The target was an AB hydrolase-1 domain-containing protein from leotiomyceta.

Target sequence: MGPKCWSRLSAELDRAGYSSVAPALPSSGSTPPTPDWSKDVETIHKTVSDLVQENDVVVVMHSFSGMTGGTSLEGLDKQTCLSKGLKGGVIRLVYIVAFLVPEGFQHSPQGTRDNMIGEMKTDLKANVIPVRPEDVKDMFYQDVDDETVAELRKDLRPQSFASFWSITNHAAWRYIPTTYVLCLEDKPLSTATTVAAARYLIETAKASGRHKIDNVIECGAGHSPFISKPQWTAETLISEARRHD

Starting nanobody, numbered sequentially along the chain: QVQLQESGGGLVQPGGSLRLSCAASGFTFSDDNMYWVRQAPEKGLEWVSTISADGDDTYYKDSVKGRFTVSRDNAKNTLYLQMNSLKPEDAAQYYCAKRLKGEGEGVFILAAAAYRGQGTQVTVSS

This is the structural model for those sequences.
Amino acid sequence: MGPKCWSRLSAELDRAGYSSVAPALPSSGSTPPTPDWSKDVETIHKTVSDLVQENDVVVVMHSFSGMTGGTSLEGLDKQTCLSKGLKGGVIRLVYIVAFLVPEGFQHSPQGTRDNMIGEMKTDLKANVIPVRPEDVKDMFYQDVDDETVAELRKDLRPQSFASFWSITNHAAWRYIPTTYVLCLEDKPLSTATTVAAARYLIETAKASGRHKIDNVIECGAGHSPFISKPQWTAETLISEARRHD
Amino acid sequence: QVQLQESGGGLVQPGGSLRLSCAASGFTFSDDNMYWVRQAPEKGLEWVSTISADGDDTYYKDSVKGRFTVSRDNAKNTLYLQMNSLKPEDAAQYYCAKRLKGEGEGVFILAAAAYRGQGTQVTVSS
Repeated sequence: MGPKCWSRLSAELDRAGYSSVAPALPSSGSTPPTPDWSKDVETIHKTVSDLVQENDVVVVMHSFSGMTGGTSLEGLDKQTCLSKGLKGGVIRLVYIVAFLVPEGFQHSPQGTRDNMIGEMKTDLKANVIPVRPEDVKDMFYQDVDDETVAELRKDLRPQSFASFWSITNHAAWRYIPTTYVLCLEDKPLSTATTVAAARYLIETAKASGRHKIDNVIECGAGHSPFISKPQWTAETLISEARRHD
Repeated sequence: QVQLQESGGGLVQPGGSLRLSCAASGFTFSDDNMYWVRQAPEKGLEWVSTISADGDDTYYKDSVKGRFTVSRDNAKNTLYLQMNSLKPEDAAQYYCAKRLKGEGEGVFILAAAAYRGQGTQVTVSS
């Protein structure tokens, strides 16, 4: 996707008095491609750590970033932040077509493209997902109008593939109240983000007895409801931000 | 270092008026949309008003529309909220806030009133 994918959502939230930021992640558009997700994890952790000094925040994770977001938030839940004397904390996670997975999860074995499905093109030799313009409607924007898709094509960035070989070491959904948004019209790009797999992973996490997943929302959208349904997405995030626990 | 300092709160009777001010420093004030938010005891932060960077577009929560007017003076780095016809339900700690910015993918972080001041208290006696 491109760097402006959140702009419609940000505009809706601005009018309601919610500030937002989408940090630039090194796995998107770096030359050479990043060799793992460690720089993404560092970037997310630093951005959130700075904000929770003074603010309660909601962290929204989309697709791949469910893994890096989940790993990056150790110690940033509201209760832990308060115990350290901070004024804020992460009060909620929202997963949108994202990997909700436990510690020790590896999406693809080292050097492989295993568990990628659909029309996801990968270039293992170059270590990228090259995100071709002709593929983006089908991959990311199934329910987005063609004029908007044409604008989004202008800012495409390749994704580092080796980040899919990294292994999770923290599951933030054990410590932070968590909402999952199931996008029912998405065309899955991974076996772990199908609607059936997401439901299975959510139920498995709940059966562990160590979780804070308290809401599952079904949305009649494709991969990117923050683009195709920006008003609904904003209203949903505001409602979830206002939930207790 | 972003600094926001609210002032102008106080005690007023129902139907009265107050004018809040927010002195801003540590960023380019004229480049950012600014917000007023408020918090009553044991309630969450509530959005009140937004004003665009150039001051040309203003937005209000329905319950204050027609009674409150947001404005800014970019030469003085100051944000204002004129509050008229005050009601008991307007009593709260009032904060000004600036917008967060960033353009990336995959992770989106939202906060009510990020980068806000310490606030100023508005009390409306019934």

All the structures and shifts in binding described here came from computation, not from measurement.

## Mutant 1: G104V

G104V gave a side chain to a CDR3 glycine whose backbone hydrogen-bonded to target P3, W6 and A22. The mutant scored below the starting design and was dropped. It could not be placed reliably on the target, perhaps because this stretch of loop needed glycine's small size or backbone freedom.

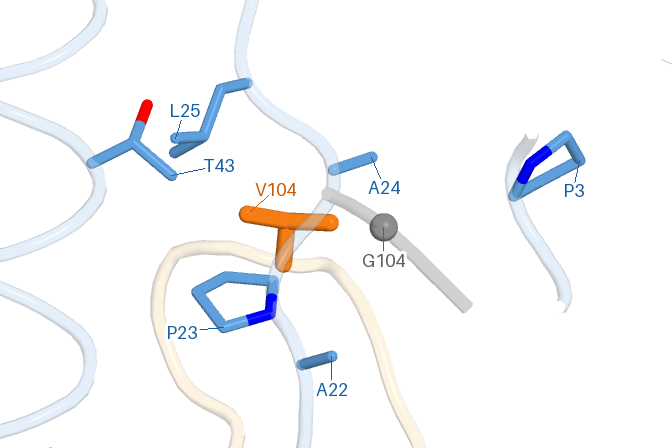
G104V is laid onto the earlier pose near target P3, A22 and P23, with the old side chain gray, the new one orange and target residues blue. Each close-up shows one of several predicted models, with close polar atoms joined by dashes; the text goes by what most predictions agree on, which may be fewer bonds.

## Mutant 2: L110T

Further along CDR3, L110T replaced a leucine that lay against target L13, Y18, V58 and L237 and bonded to the V58 backbone. This too scored below the start. No dependable pose emerged, but threonine was probably too short and polar for such greasy surroundings.

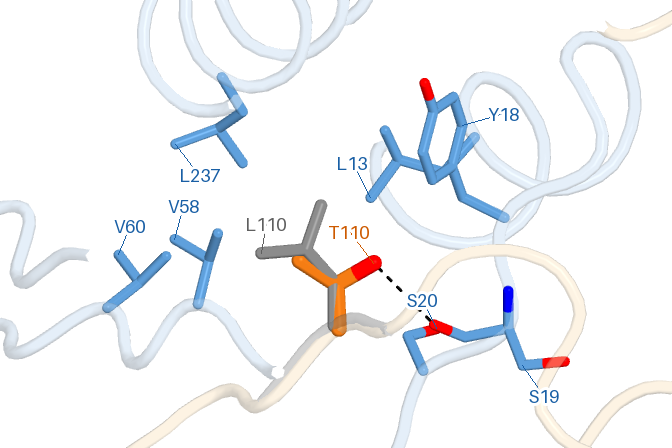
L110T is shown among target L13, Y18, V58 and L237.

## Mutant 3: A111E

A111E put a charge on a CDR3 residue that shared a backbone hydrogen bond with target S19. It scored level with the start and was not kept. The glutamate preserved that bond and touched target S19 and L51, while binder K98 and L100 lost contact with S19. Gains and losses may have cancelled.

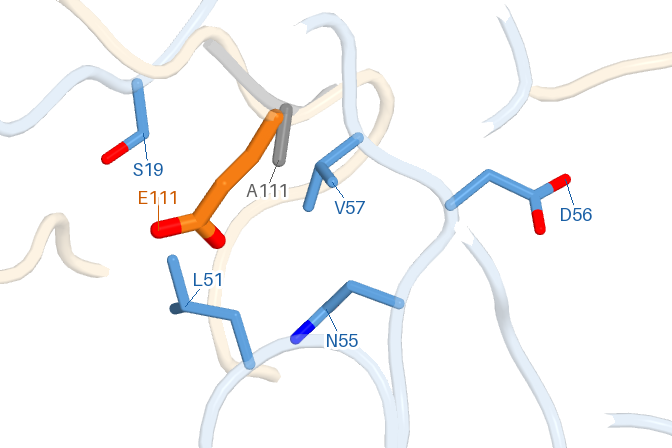
A111E appears beside target S19, L51 and V57.

## Mutant 4: G104E

G104E returned to the glycine bonded to target P3, W6 and A22, this time with an acid. The result scored below the starting design, and its position on the target was uncertain. Since valine had also lost ground, the likelier problem was giving up glycine rather than adding charge.

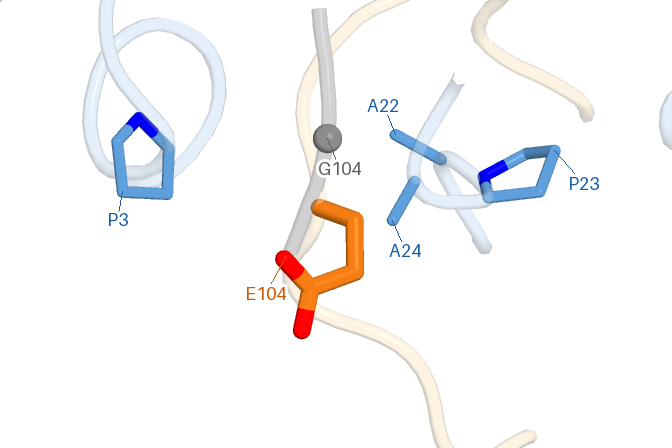
G104E is drawn with target P3, A22, P23 and A24.

## Mutant 5: Y59K

In CDR2, Y59K exchanged a tyrosine resting on target R15 for lysine. The mutant scored about the same as the start, which stayed in place. Lysine made no lasting contact with the target, suggesting that the ring had contributed little.

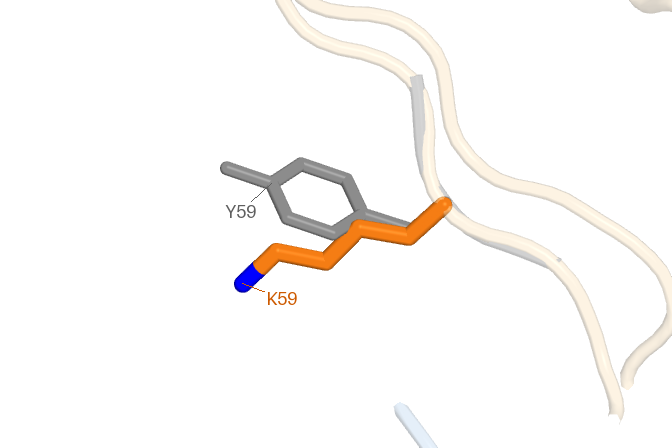
Y59K is shown with the old binder laid onto the new pose and no target residue near enough to draw.

## Mutant 6: Y59H

Y59H offered target R15 a smaller ring in place of the same tyrosine. Again the score was comparable, and the substitution was left behind. Histidine still leaned on R15, but given the lysine result, that contact seemed dispensable.

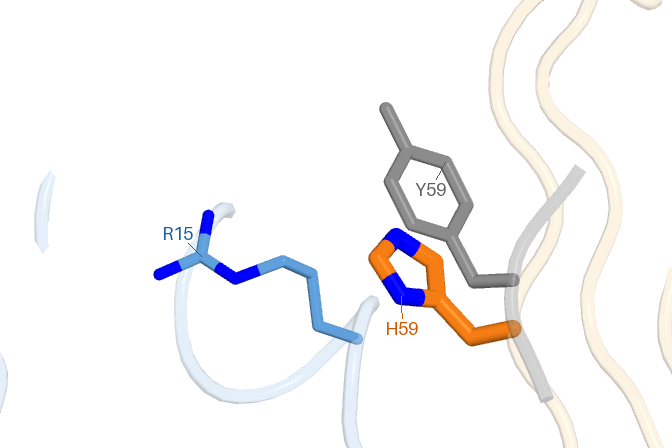
Y59H sits next to target R15.

## Mutant 7: V107I

V107I added a methyl group to a CDR3 valine that touched target I44. It scored on a par with the start, still the best design so far. Isoleucine reached target P23, L25, M61 and S65 as well as I44, so the contacts did not explain the flat result.

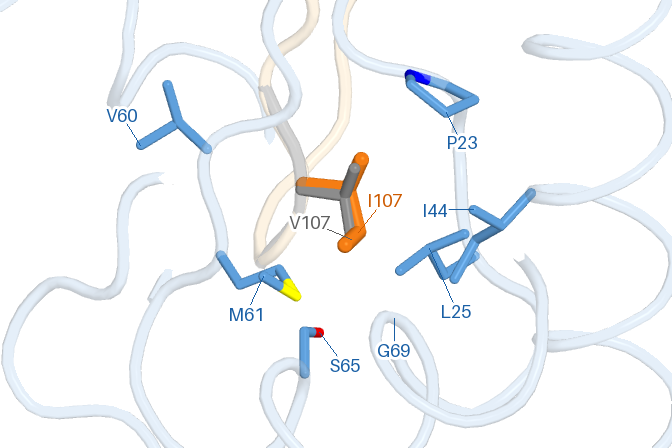
V107I is surrounded by target P23, L25, I44, M61 and S65.

## Mutant 8: A112F

A112F placed an aromatic ring where a CDR3 alanine met target Y18. This mutant scored above the start and became the best design so far. Phenylalanine lay against both G17 and Y18 of the target, probably burying surface that a methyl group could not cover.

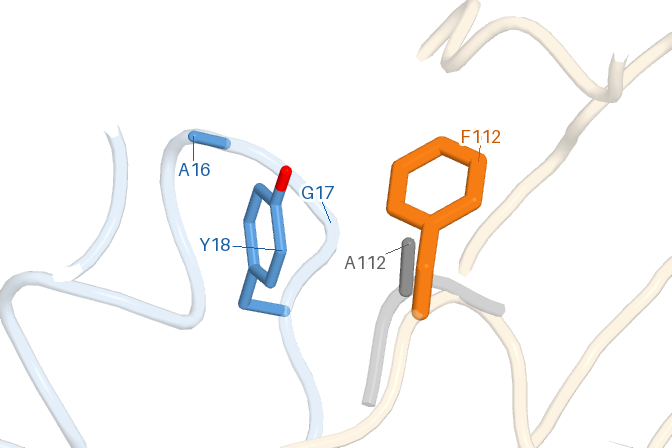
A112F is shown alongside target A16, G17 and Y18.

## Mutant 9: L110I

With A112F carried forward, L110I reshaped the CDR3 leucine nestled among target L13, Y18, V58 and L237. It scored level with the best design so far, and leucine stayed. Isoleucine lost the packing against V58 but held the backbone bond and the other contacts. Set beside threonine, it suggested that hydrophobic bulk mattered more than exact branching.

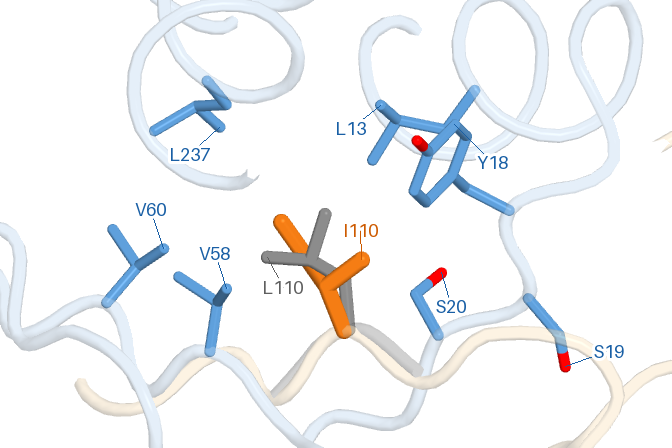
L110I appears among target L13, Y18, V58 and L237.

## Mutant 10: G106F

G106F enlarged another CDR3 glycine, whose backbone bonded to target H62 and S65. The score was essentially unchanged, so glycine was retained. Both bonds survived, and the ring met target L25, F64 and Q159. There was apparently room here, although the added contact brought no predicted gain in binding.

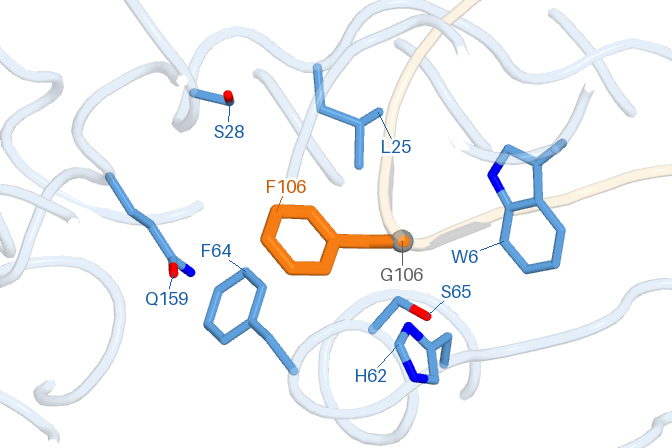
G106F is drawn with target L25, H62, F64, S65 and Q159.

## Mutant 11: I109W

I109W replaced a CDR3 isoleucine that bonded to the backbone of target V21 and sat among V21, P23, T47, V48 and V57. The mutant scored far below the best design so far. It gave no trustworthy pose, and the likely reading was that tryptophan overfilled a snug, mostly hydrophobic pocket.

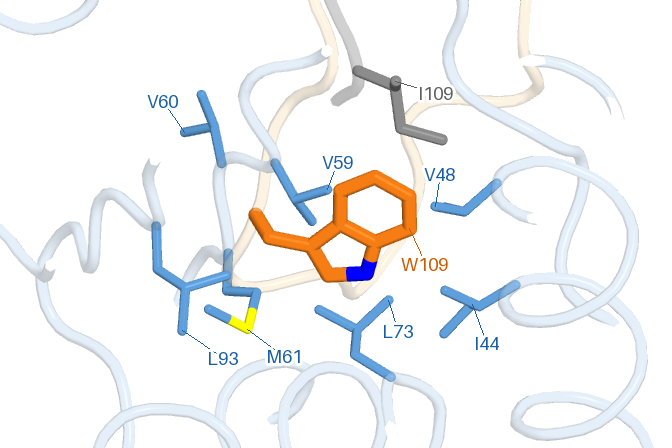
I109W is laid onto the earlier pose near target I44, V48, V59 and M61.

## Mutant 12: S52F

Back in CDR2, S52F changed a serine that had no persistent contact with the target. Scoring above the best design so far, it was carried forward with A112F. The ring rested on target D14 and R15, although binder R99 lost its salt bridge to D14. The new packing, perhaps helped by an added hydrogen bond from binder A111 to target S19, seemed to outweigh that loss.

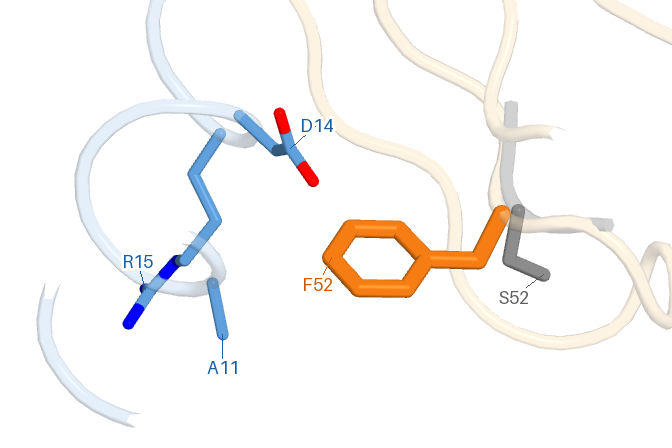
S52F is shown beside target A11, D14 and R15.

## Mutant 13: G104L

G104L put leucine at the CDR3 glycine that now bonded to target W6 and A22. Its score fell far below that of the best design so far. As with valine and glutamate, no reliable placement was found, consistent with a position that had little tolerance for side chains.

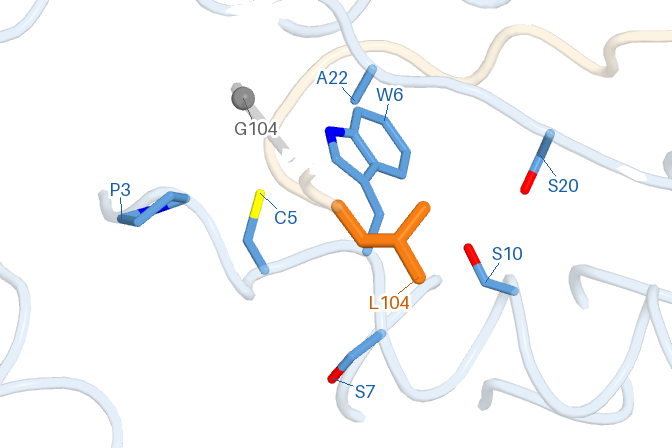
G104L is laid onto the earlier pose near target P3, W6 and A22.

## Mutant 14: F108L

F108L trimmed a CDR3 phenylalanine that contacted target W6, L9, L13, S20 and V60. The mutant scored above the best design so far and took its place. Leucine kept the backbone bond to V60 and traded packing on L13 and V60 for V21 and A22. Elsewhere, some contacts were lost, but binder R99 regained its salt bridge to target D14. The smaller side chain may have let the loop settle more comfortably.

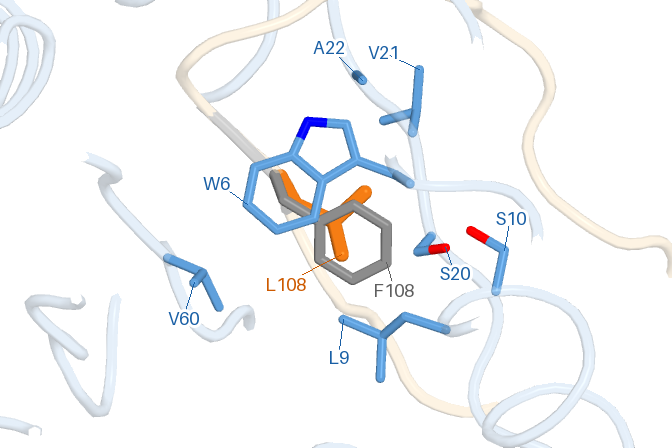
F108L appears among target W6, L9, S20, V21 and A22.

## Mutant 15: E103V

E103V replaced a CDR3 glutamate that lay along target P3 and K4 and bonded to the A22 backbone. It scored below the best design so far and was set aside. Valine kept P3 and the backbone bond but no longer reached K4. Glutamate's length, and possibly its charge, appeared better suited to that lysine.

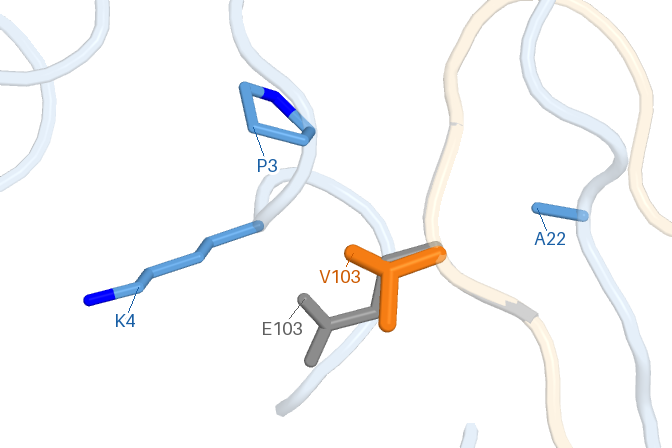
E103V is drawn with target P3, K4 and A22.

## The resulting design

The best design overall combined S52F, F108L and A112F. It scored far above the start, and its interface was predicted with moderate confidence.

Final sequence: QVQLQESGGGLVQPGGSLRLSCAASGFTFSDDNMYWVRQAPEKGLEWVSTIFADGDDTYYKDSVKGRFTVSRDNAKNTLYLQMNSLKPEDAAQYYCAKRLKGEGEGVLILAFAAYRGQGTQVTVSS

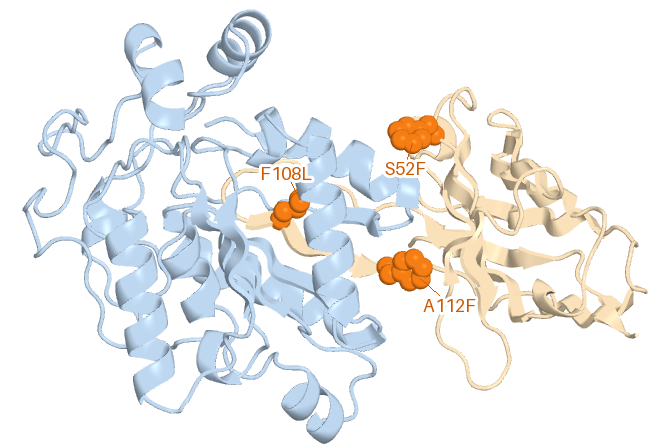
The whole complex shows the target in pale blue, the binder in pale orange, and the S52F, F108L and A112F side chains as orange spheres.

So what did this target want? The predictions favored a CDR3 held by backbone hydrogen bonds, with medium-sized aliphatic side chains at binder positions 108, 109 and 110. They also favored glycine at 104, glutamate over valine at 103, and phenylalanine at 52 and 112, covering target D14, R15, G17 and Y18. Binder N33, Y35, T50 and R99 supplied polar partners for target D14, though none was varied.

Binder positions 59, 106, 107 and 111 accepted the substitutions tried without clear benefit. For predicted binding, the things to avoid were replacing glycine at 104, a very large ring at 109 and a small polar residue at 110.